Student: The target is a DUF7674 domain-containing protein, or possibly one domain of it, and the binder is a 63-residue minibinder.

Target sequence: MLPDAKIPLLIAQQIPALSPGMEQTGPVTQTIRTFTAYTKQLINKGQLQEVKKCFSMAGVLYRNGSTLLKNAIEDVFLYSISPFLEAQQYIKESLPQSLKHLRNQHLKNTLC

Starting binder: MPMTEEEAEERLEEAQRLGLSPEEKEEYVKSVYEEAKAQGADPDVIFFVSIFLALVKIVAAAN

Computed backbone of the complex, before any changes:
Amino acid sequence: MLPDAKIPLLIAQQIPALSPGMEQTGPVTQTIRTFTAYTKQLINKGQLQEVKKCFSMAGVLYRNGSTLLKNAIEDVFLYSISPFLEAQQYIKESLPQSLKHLRNQHLKNTLC
Amino acid sequence: MPMTEEEAEERLEEAQRLGLSPEEKEEYVKSVYEEAKAQGADPDVIFFVSIFLALVKIVAAAN
């Protein structure tokens, strides 16, 4: 299991553009807010390849993270990204299957 | 057939189920990564596996 303290290192190694934003040592929810803000910037710029990388990272973090990290992915990342998924089909198509499955579970729970 | 996202996910979950040492897990995941490249898998699938490989390396180094 990936320790929460190492999450910024993993993100910075795989998505170097986030390296400056990952130098903070704050709580994991702040790390996910920074990561989410970057992902939203990429969506607004239409940089689909980089958006896909961010989505893949979120999927890995969710599957291998602590309960705290999983909650941050659900409550911060997916919550913030969902309006873009509804508004823009090409963004929705870029979501990895693992995150699509998780989003569907959220919709089921809230709608039923 | 190039490795799919679903196949990559299953291979990586199997690594977790096998109860491997950190070093054995790193080697297993590295082989999945090389296999995906050799099969010409989608770049998104290769990157997904590379993230997990980086994760396993970080966990191994923390021990």
């Amino acid at each position: 299991m990936l320790p929460d303290a190492k999450i910024p290192l993993l993100i910075a190694q795989q998505i170097p553009a986030l390296s400056p934003g990952m130098e903070q040592t704050g709580p994991v929810t702040q790390t996910i807010r920074t990561f989410t803000a970057y992902t939203k910037q990429l969506i607004n710029k239409g940089q689909l390849q980089e958006v896909k990388k961010c989505f893949s990272m979120a999927g890995v973090l969710y599957r291998n993270g602590s309960t705290l990290l999983k909650n941050a992915i659900e409550d911060v990342f997916l919550y913030s990204i969902s309006p873009f998924l509804e508004a823009q089909q090409y963004i929705k198509e870029s979501l990895p299957q693992s995150l699509k499955h998780l989003r569907n579970q959220h919709l089921k729970n809230t709608l039923c | 057939m190039p490795m799919t996202e679903e196949e990559a996910e299953e291979r990586l979950e199997e690594a977790q189920r096998l109860g491997l040492s950190p070093e054995e897990k790193e080697e297993y995941v590295k082989s999945v990564y090389e296999e995906a490249k050799a099969q010409g898998a989608d770049p998104d699938v290769i990157f997904f596996v590379s993230i997990f490989l980086a994760l396993v390396k970080i966990v191994a180094a923390a021990n």

What is the site like?

Tutor: It is mostly helical. The target's Leu10, Met57 and Val60 form a hydrophobic patch, with polar Gln14, Lys52, Lys53, Arg63 and Asn64 around it. The binder meets it with its first and third helices. Every structure and outcome here is computed, with nothing measured in a laboratory.

Student: Each trial mutates the parent sequence, meaning the best design so far. Binder Gln16, in the first helix, hydrogen-bonds to target Asn64. What does Gln16Asp do?

Tutor: It scores level with the parent sequence, which stays. The shorter aspartate only grazes Asn64, suggesting that the bond matters little.

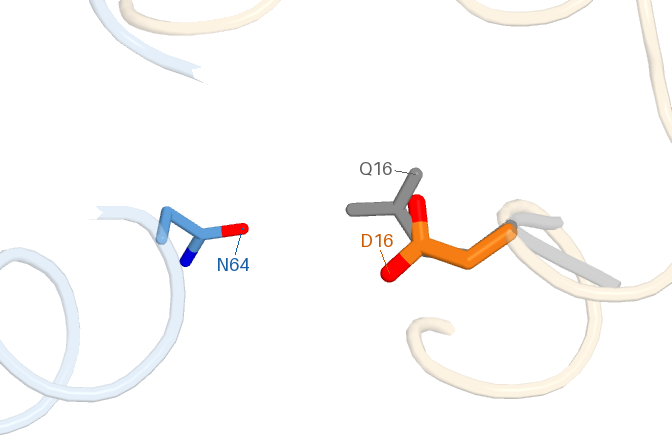
Gln16Asp beside target Asn64, with the old side chain gray, the new one orange and target residues blue. Here and below, any dashes link polar atoms that lie close in one sampled model; the text goes by what most predictions agree on, which may be fewer bonds.

Student: And Gln16Thr, replacing that same partner of Asn64?

Tutor: Again the score is about the same. Threonine makes no lasting contact with the target, so this position seems dispensable.

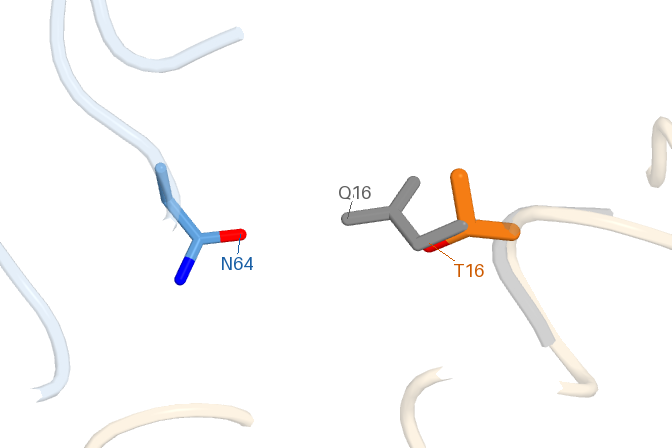
Gln16Thr beside target Asn64.

Student: In the binder's third helix, Phe48 rests against target Val60. How about Phe48Met?

Tutor: That scores above the parent sequence and replaces it. Methionine only brushes target Val60 and Arg63. A flexible chain may fit more easily than a ring, but the contacts don't explain the gain.

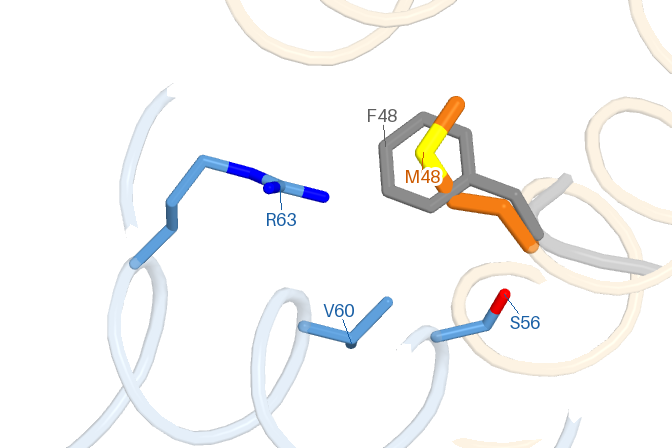
Phe48Met with target Ser56, Val60 and Arg63.

Student: Binder Leu12, in the first helix, has no regular contact with the target. What about Leu12Phe?

Tutor: The score hardly moves, so leucine stays. The ring just reaches target Asn64, while binder Phe52 trades Asn64 for Val60 and binder Glu13 forms a salt bridge with target Arg63, for no net benefit.

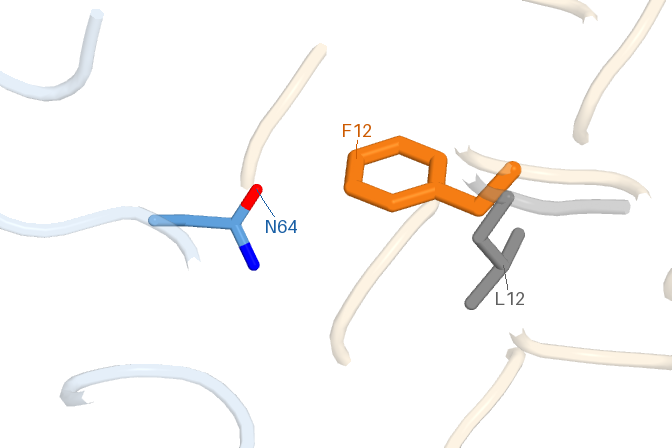
Leu12Phe near target Asn64.

Student: Binder Phe52, in the third helix, leans on target Asn64. What happens with Phe52Glu?

Tutor: It scores above the parent sequence and is carried forward. Glutamate makes a salt bridge with target Arg63 and a hydrogen bond to Asn64. This polar, positive edge probably suits an acid better than a hydrophobic ring, even though binder Ser50 and Ala54 lose touch with target Gln14.

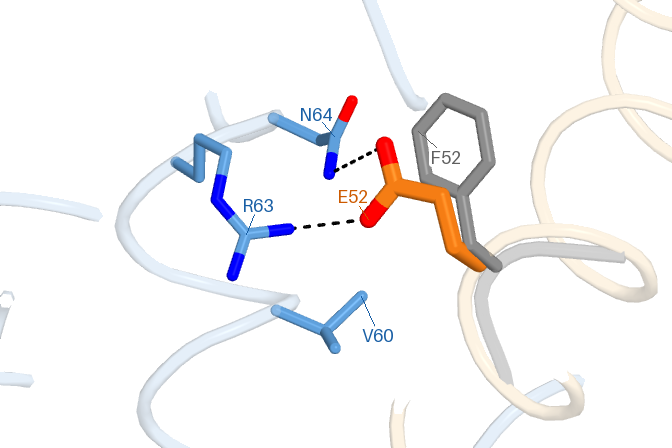
Phe52Glu with target Val60, Arg63 and Asn64.

Student: Its neighbor Ile51 nestles among target Leu10, Gln14, Ser56, Met57 and Val60. How does Ile51Glu fare?

Tutor: Far below the parent sequence, so isoleucine stays. Glutamate hydrogen-bonds to Ser56 and the Met57 backbone but gives up Leu10, Gln14 and Val60. Burying a charge in a largely hydrophobic pocket likely costs more than those bonds repay.

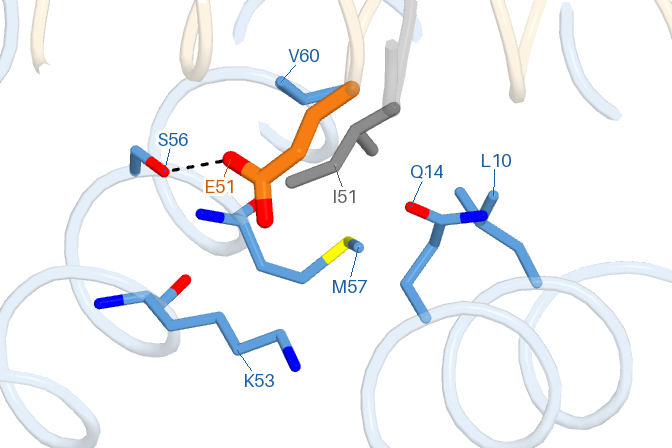
Ile51Glu among target Leu10, Gln14, Ser56, Met57 and Val60.

Student: Take Gln16Asp + Ile51Trp. Binder Gln16 now bonds to target Asn64 and the Arg63 backbone, and Ile51 fills that pocket.

Tutor: The pair scores below the parent sequence and is dropped. Asp16 only skims Arg63. Trp51 keeps most pocket contacts, reaches target Leu61 and bonds to the Met57 backbone, but binder Leu55 leaves Asn64. Since Gln16Asp was harmless earlier, tryptophan's bulk is the likelier cause, though it isn't tested alone.

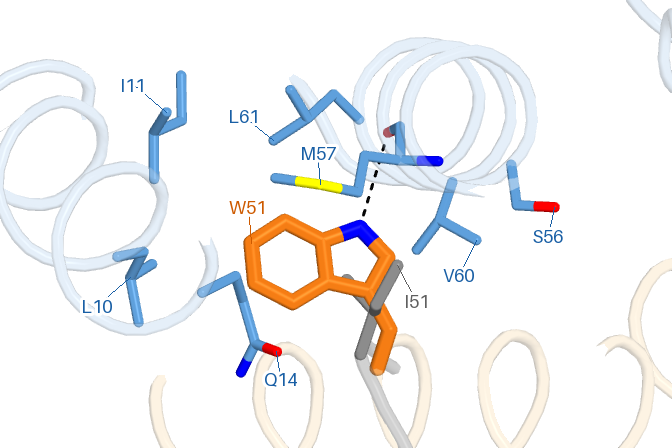
Ile51Trp among target Leu10, Gln14, Met57, Val60 and Leu61.

Student: Early in the binder's third helix, Asp44 forms a salt bridge with target Lys52, and Phe47 lies against target Gln14, Lys53 and Ser56. What of Asp44Trp + Phe47Lys?

Tutor: This falls below the parent sequence too. Trp44 touches target Gln49 and Lys52 but cannot pair charges, and Lys47 trades the ring's packing for a positive charge next to Lys53. Either change could hurt beside these lysines, so neither can be singled out.

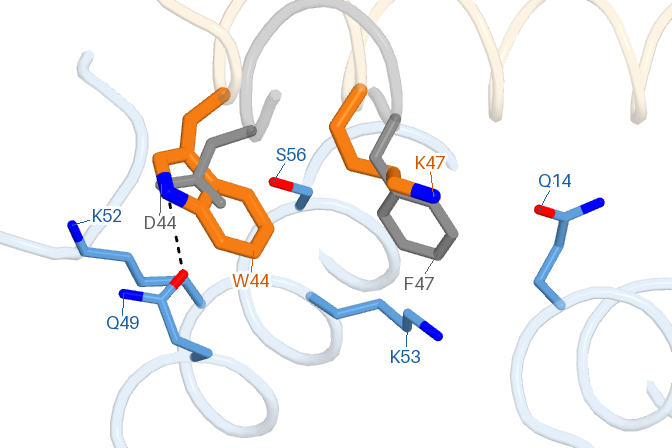
Asp44Trp + Phe47Lys with target Gln14, Gln49, Lys52, Lys53 and Ser56.

Student: Binder Glu13, in the first helix, lies alongside target Arg63. What if Glu13Lys reverses its charge?

Tutor: The score is essentially unchanged, and glutamate stays. Lysine lies along Arg63 too, so charge seems unimportant here, perhaps because the spot is open to water.

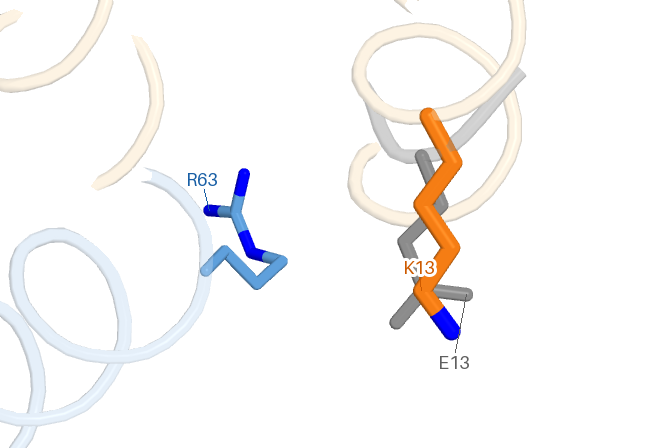
Glu13Lys beside target Arg63.

Student: Consider Glu6Phe + Glu13Gln + Asp44Trp. Binder Glu6 grazes target Gln97, Glu13 touches Arg63, and Asp44 pairs with Lys52.

Tutor: Together they score below the parent sequence and are discarded. Phe6 finds no stable partner, Gln13 scarcely meets Arg63, and Trp44 touches Lys52 without a salt bridge. Both designs containing Asp44Trp lose ground, which casts suspicion on it without isolating it.

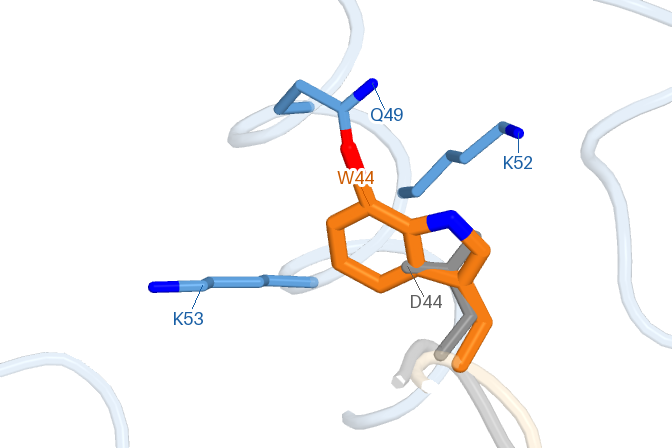
Asp44Trp near target Gln49, Lys52 and Lys53.

Student: What about Glu13Tyr, at that same contact with Arg63?

Tutor: It ties with the parent sequence, which stands. Tyrosine rests on Arg63, and binder Leu12 joins it. Acid, base and aromatic ring all appear acceptable at position 13.

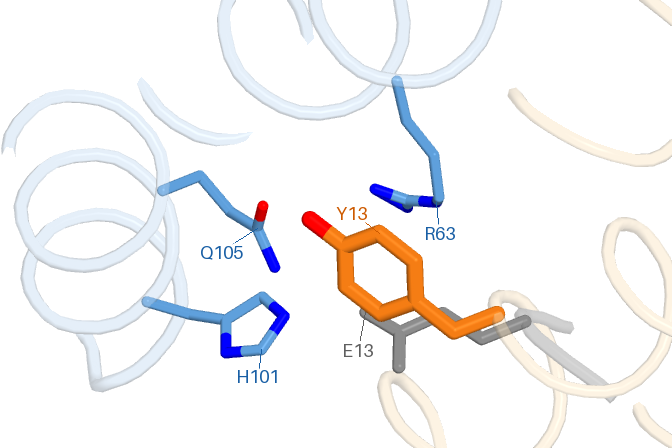
Glu13Tyr with target Arg63, His101 and Gln105.

Student: Binder Leu12 now skims target Arg63, and Ser50, in the third helix, skims Gln14. How does Leu12Phe + Ser50Lys do?

Tutor: It scores above the parent sequence, and both mutations are kept. Phe12 settles against Arg63, as does binder Glu9, while Glu13 and Gln16 lose their hold on Arg63 and Asn64 respectively. Lys50 remains marginal to Gln14. An aromatic ring can pair well with arginine, perhaps helped here by the acquired Glu52, but Leu12Phe alone was neutral earlier, so the credit stays with the pair.

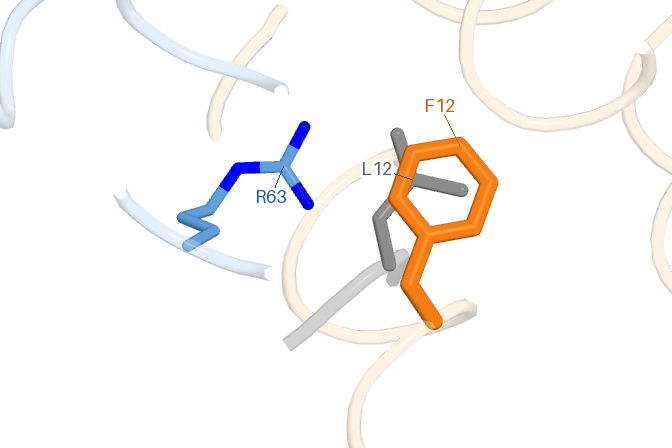
Leu12Phe beside target Arg63.

Student: Next is Met1Ser + Glu5Leu + Ile51Thr. Binder Met1, at the chain's tip, has no settled contact. Glu5, in the first helix, touches target Pro96 and bonds to the Gln97 backbone, and Ile51 occupies the pocket.

Tutor: The trio scores above the parent sequence and takes its place. Ser1 stays free, and Leu5 brushes target Ser56 and Ser94. Thr51 keeps Leu10, Met57 and Val60 and hydrogen-bonds to Gln14. Binder Glu9 takes over at Pro96 and bonds to the backbone of Gln97 and Ser98, while Asp44 loses its salt bridge. Threonine's methyl and hydroxyl plausibly suit a hydrophobic pocket with a polar rim, but no mutation is isolated.

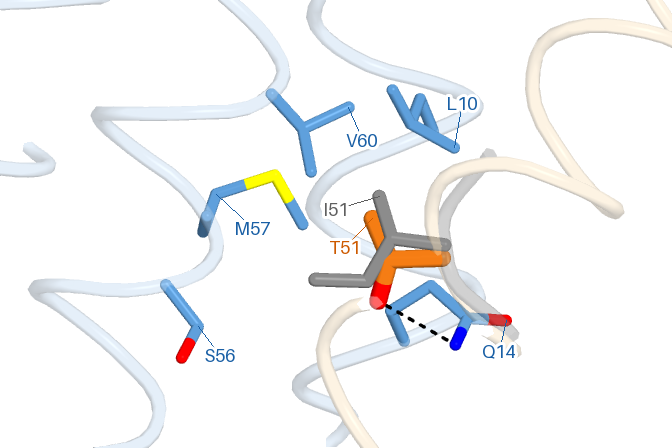
Ile51Thr among target Leu10, Gln14, Ser56, Met57 and Val60.

Student: Farther along the third helix, binder Ile58 contacts target Lys6, Leu9 and Leu10. What does Ile58Val do?

Tutor: It scores below the parent sequence, so isoleucine remains. Valine retains only Lys6, and binder Thr51 also loses Leu10. Being one carbon shorter apparently puts the leucines out of reach.

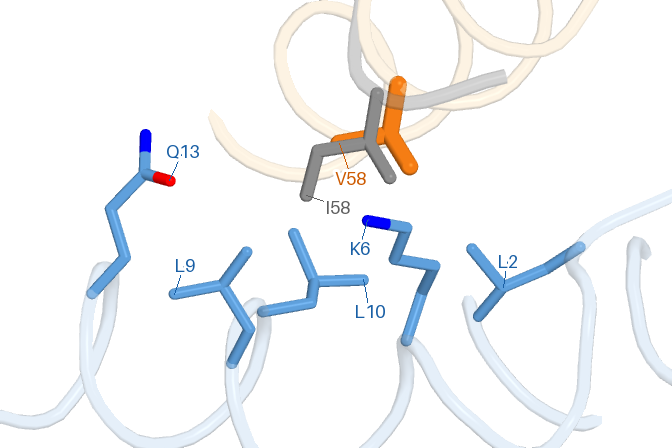
Ile58Val with target Lys6, Leu9 and Leu10.

Student: Binder Pro43, at the other end of that helix, lightly meets target Gln49. And Pro43Asp?

Tutor: It scores on a par with the parent sequence and isn't adopted. Aspartate meets Gln49 just as lightly, probably too peripheral to matter.

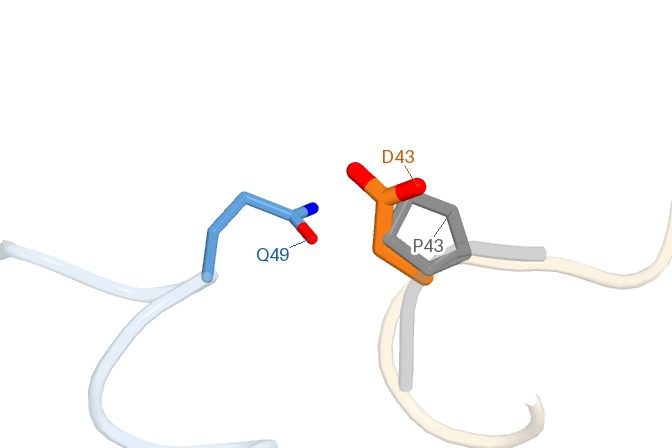
Pro43Asp near target Gln49.

Student: Neither binder Gln16 nor Lys25, in the second helix, now holds on to the target. What about Gln16Asp + Lys25Arg?

Tutor: There is no real difference in score, and neither is kept. Both new side chains stay clear of the target, which likely explains it.

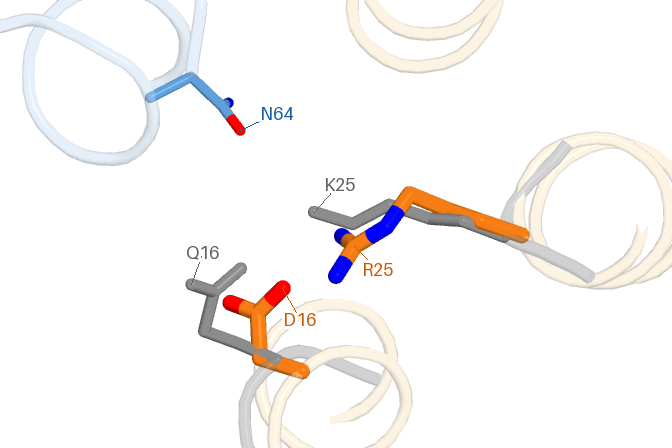
Gln16Asp + Lys25Arg near target Asn64.

Student: Try Glu10Arg + Met48Phe + Lys50Ser. Binder Glu10, in the first helix, has no regular partner, Met48 now lies against target Ser56 and Pro96, and Lys50 grazes Gln14.

Tutor: The score matches the parent sequence closely, so nothing changes. Arg10 stays unengaged, Phe48 contacts Ser56 and Val60, and Ser50 hydrogen-bonds to Gln14, while binder Glu9 loses its salt bridge with Arg63. Gains and losses may cancel, and methionine's earlier advantage may depend on its surroundings.

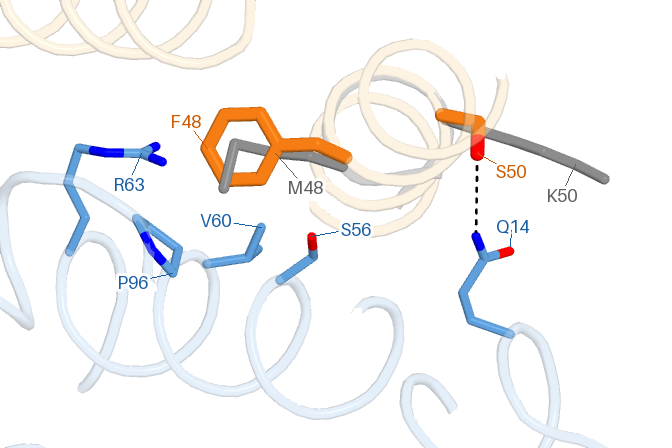
Met48Phe + Lys50Ser with target Gln14, Ser56, Val60, Arg63 and Pro96.

Student: What about Lys50Glu alone, at that faint contact with Gln14?

Tutor: It scores neither above nor below the parent sequence, and lysine stays. Glutamate is equally marginal to Gln14, so the sign of the charge seems immaterial.

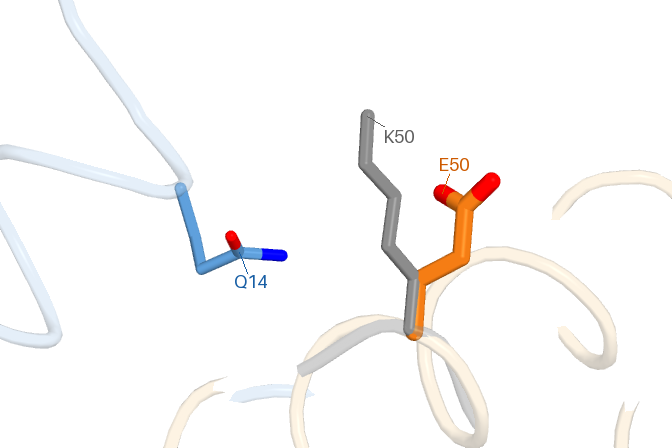
Lys50Glu near target Gln14.

Student: And Phe47His + Met48Thr + Thr51Phe? Binder Phe47 covers target Gln14, Ile15, Lys53 and Ser56, Met48 touches Ser56 and Pro96, and Thr51 sits in the pocket, bonded to Gln14.

Tutor: That lands far below the parent sequence and is rejected. His47 hydrogen-bonds to Gln14 and keeps Lys53 but loses Ile15 and Ser56. Thr48 only brushes Ser56 and Val60. Phe51 reaches target Leu61 but cannot make threonine's hydrogen bond, and binder Glu9 lets go of Arg63 and the Gln97 backbone. Crowding at position 51 would fit the tryptophan result, although the thinner packing at 47 and 48 may contribute.

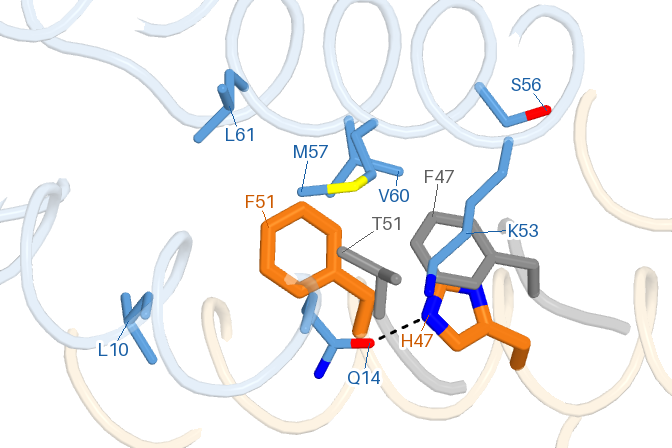
Phe47His + Thr51Phe with target Leu10, Gln14, Lys53, Met57, Val60 and Leu61.

Student: Which design comes out best overall?

Tutor: The one carrying Met1Ser + Glu5Leu + Leu12Phe + Phe48Met + Ser50Lys + Ile51Thr + Phe52Glu. It scores far above the starting binder, and its interface is predicted with confidence.

Final binder: SPMTLEEAEERFEEAQRLGLSPEEKEEYVKSVYEEAKAQGADPDVIFMVKTELALVKIVAAAN

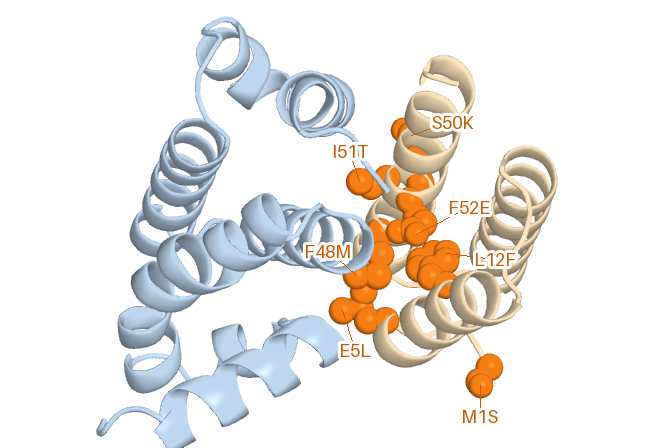
The final complex, with the target pale blue, the binder pale orange and side chains that differ from the start as orange spheres.

Student: So what does this target want from a binder?

Tutor: The predictions favor a third helix that sets a compact, uncharged side chain at position 51, threonine or isoleucine, against target Leu10, Met57 and Val60. Around it, binder Phe47 covers target Gln14 and Lys53, Met48 meets Ser56 and Pro96, Leu55 meets Leu2 and Leu10, and position 58 needs isoleucine's reach to Leu9 and Leu10.

At the rim, they favor acids facing the target's positive residues: binder Glu52 and Glu9 at Arg63, with Phe12 alongside, and probably Asp44 near Lys52. Glu9 also holds the target from Pro96 to Ser98. Binder positions 13, 16, 43 and 50 tolerate the substitutions tried.

The predictions argue against glutamate at 51 and against shortening Ile58. Less certainly, because these come only in combinations, they disfavor large rings at 51, tryptophan at 44, and lysine or histidine in place of Phe47.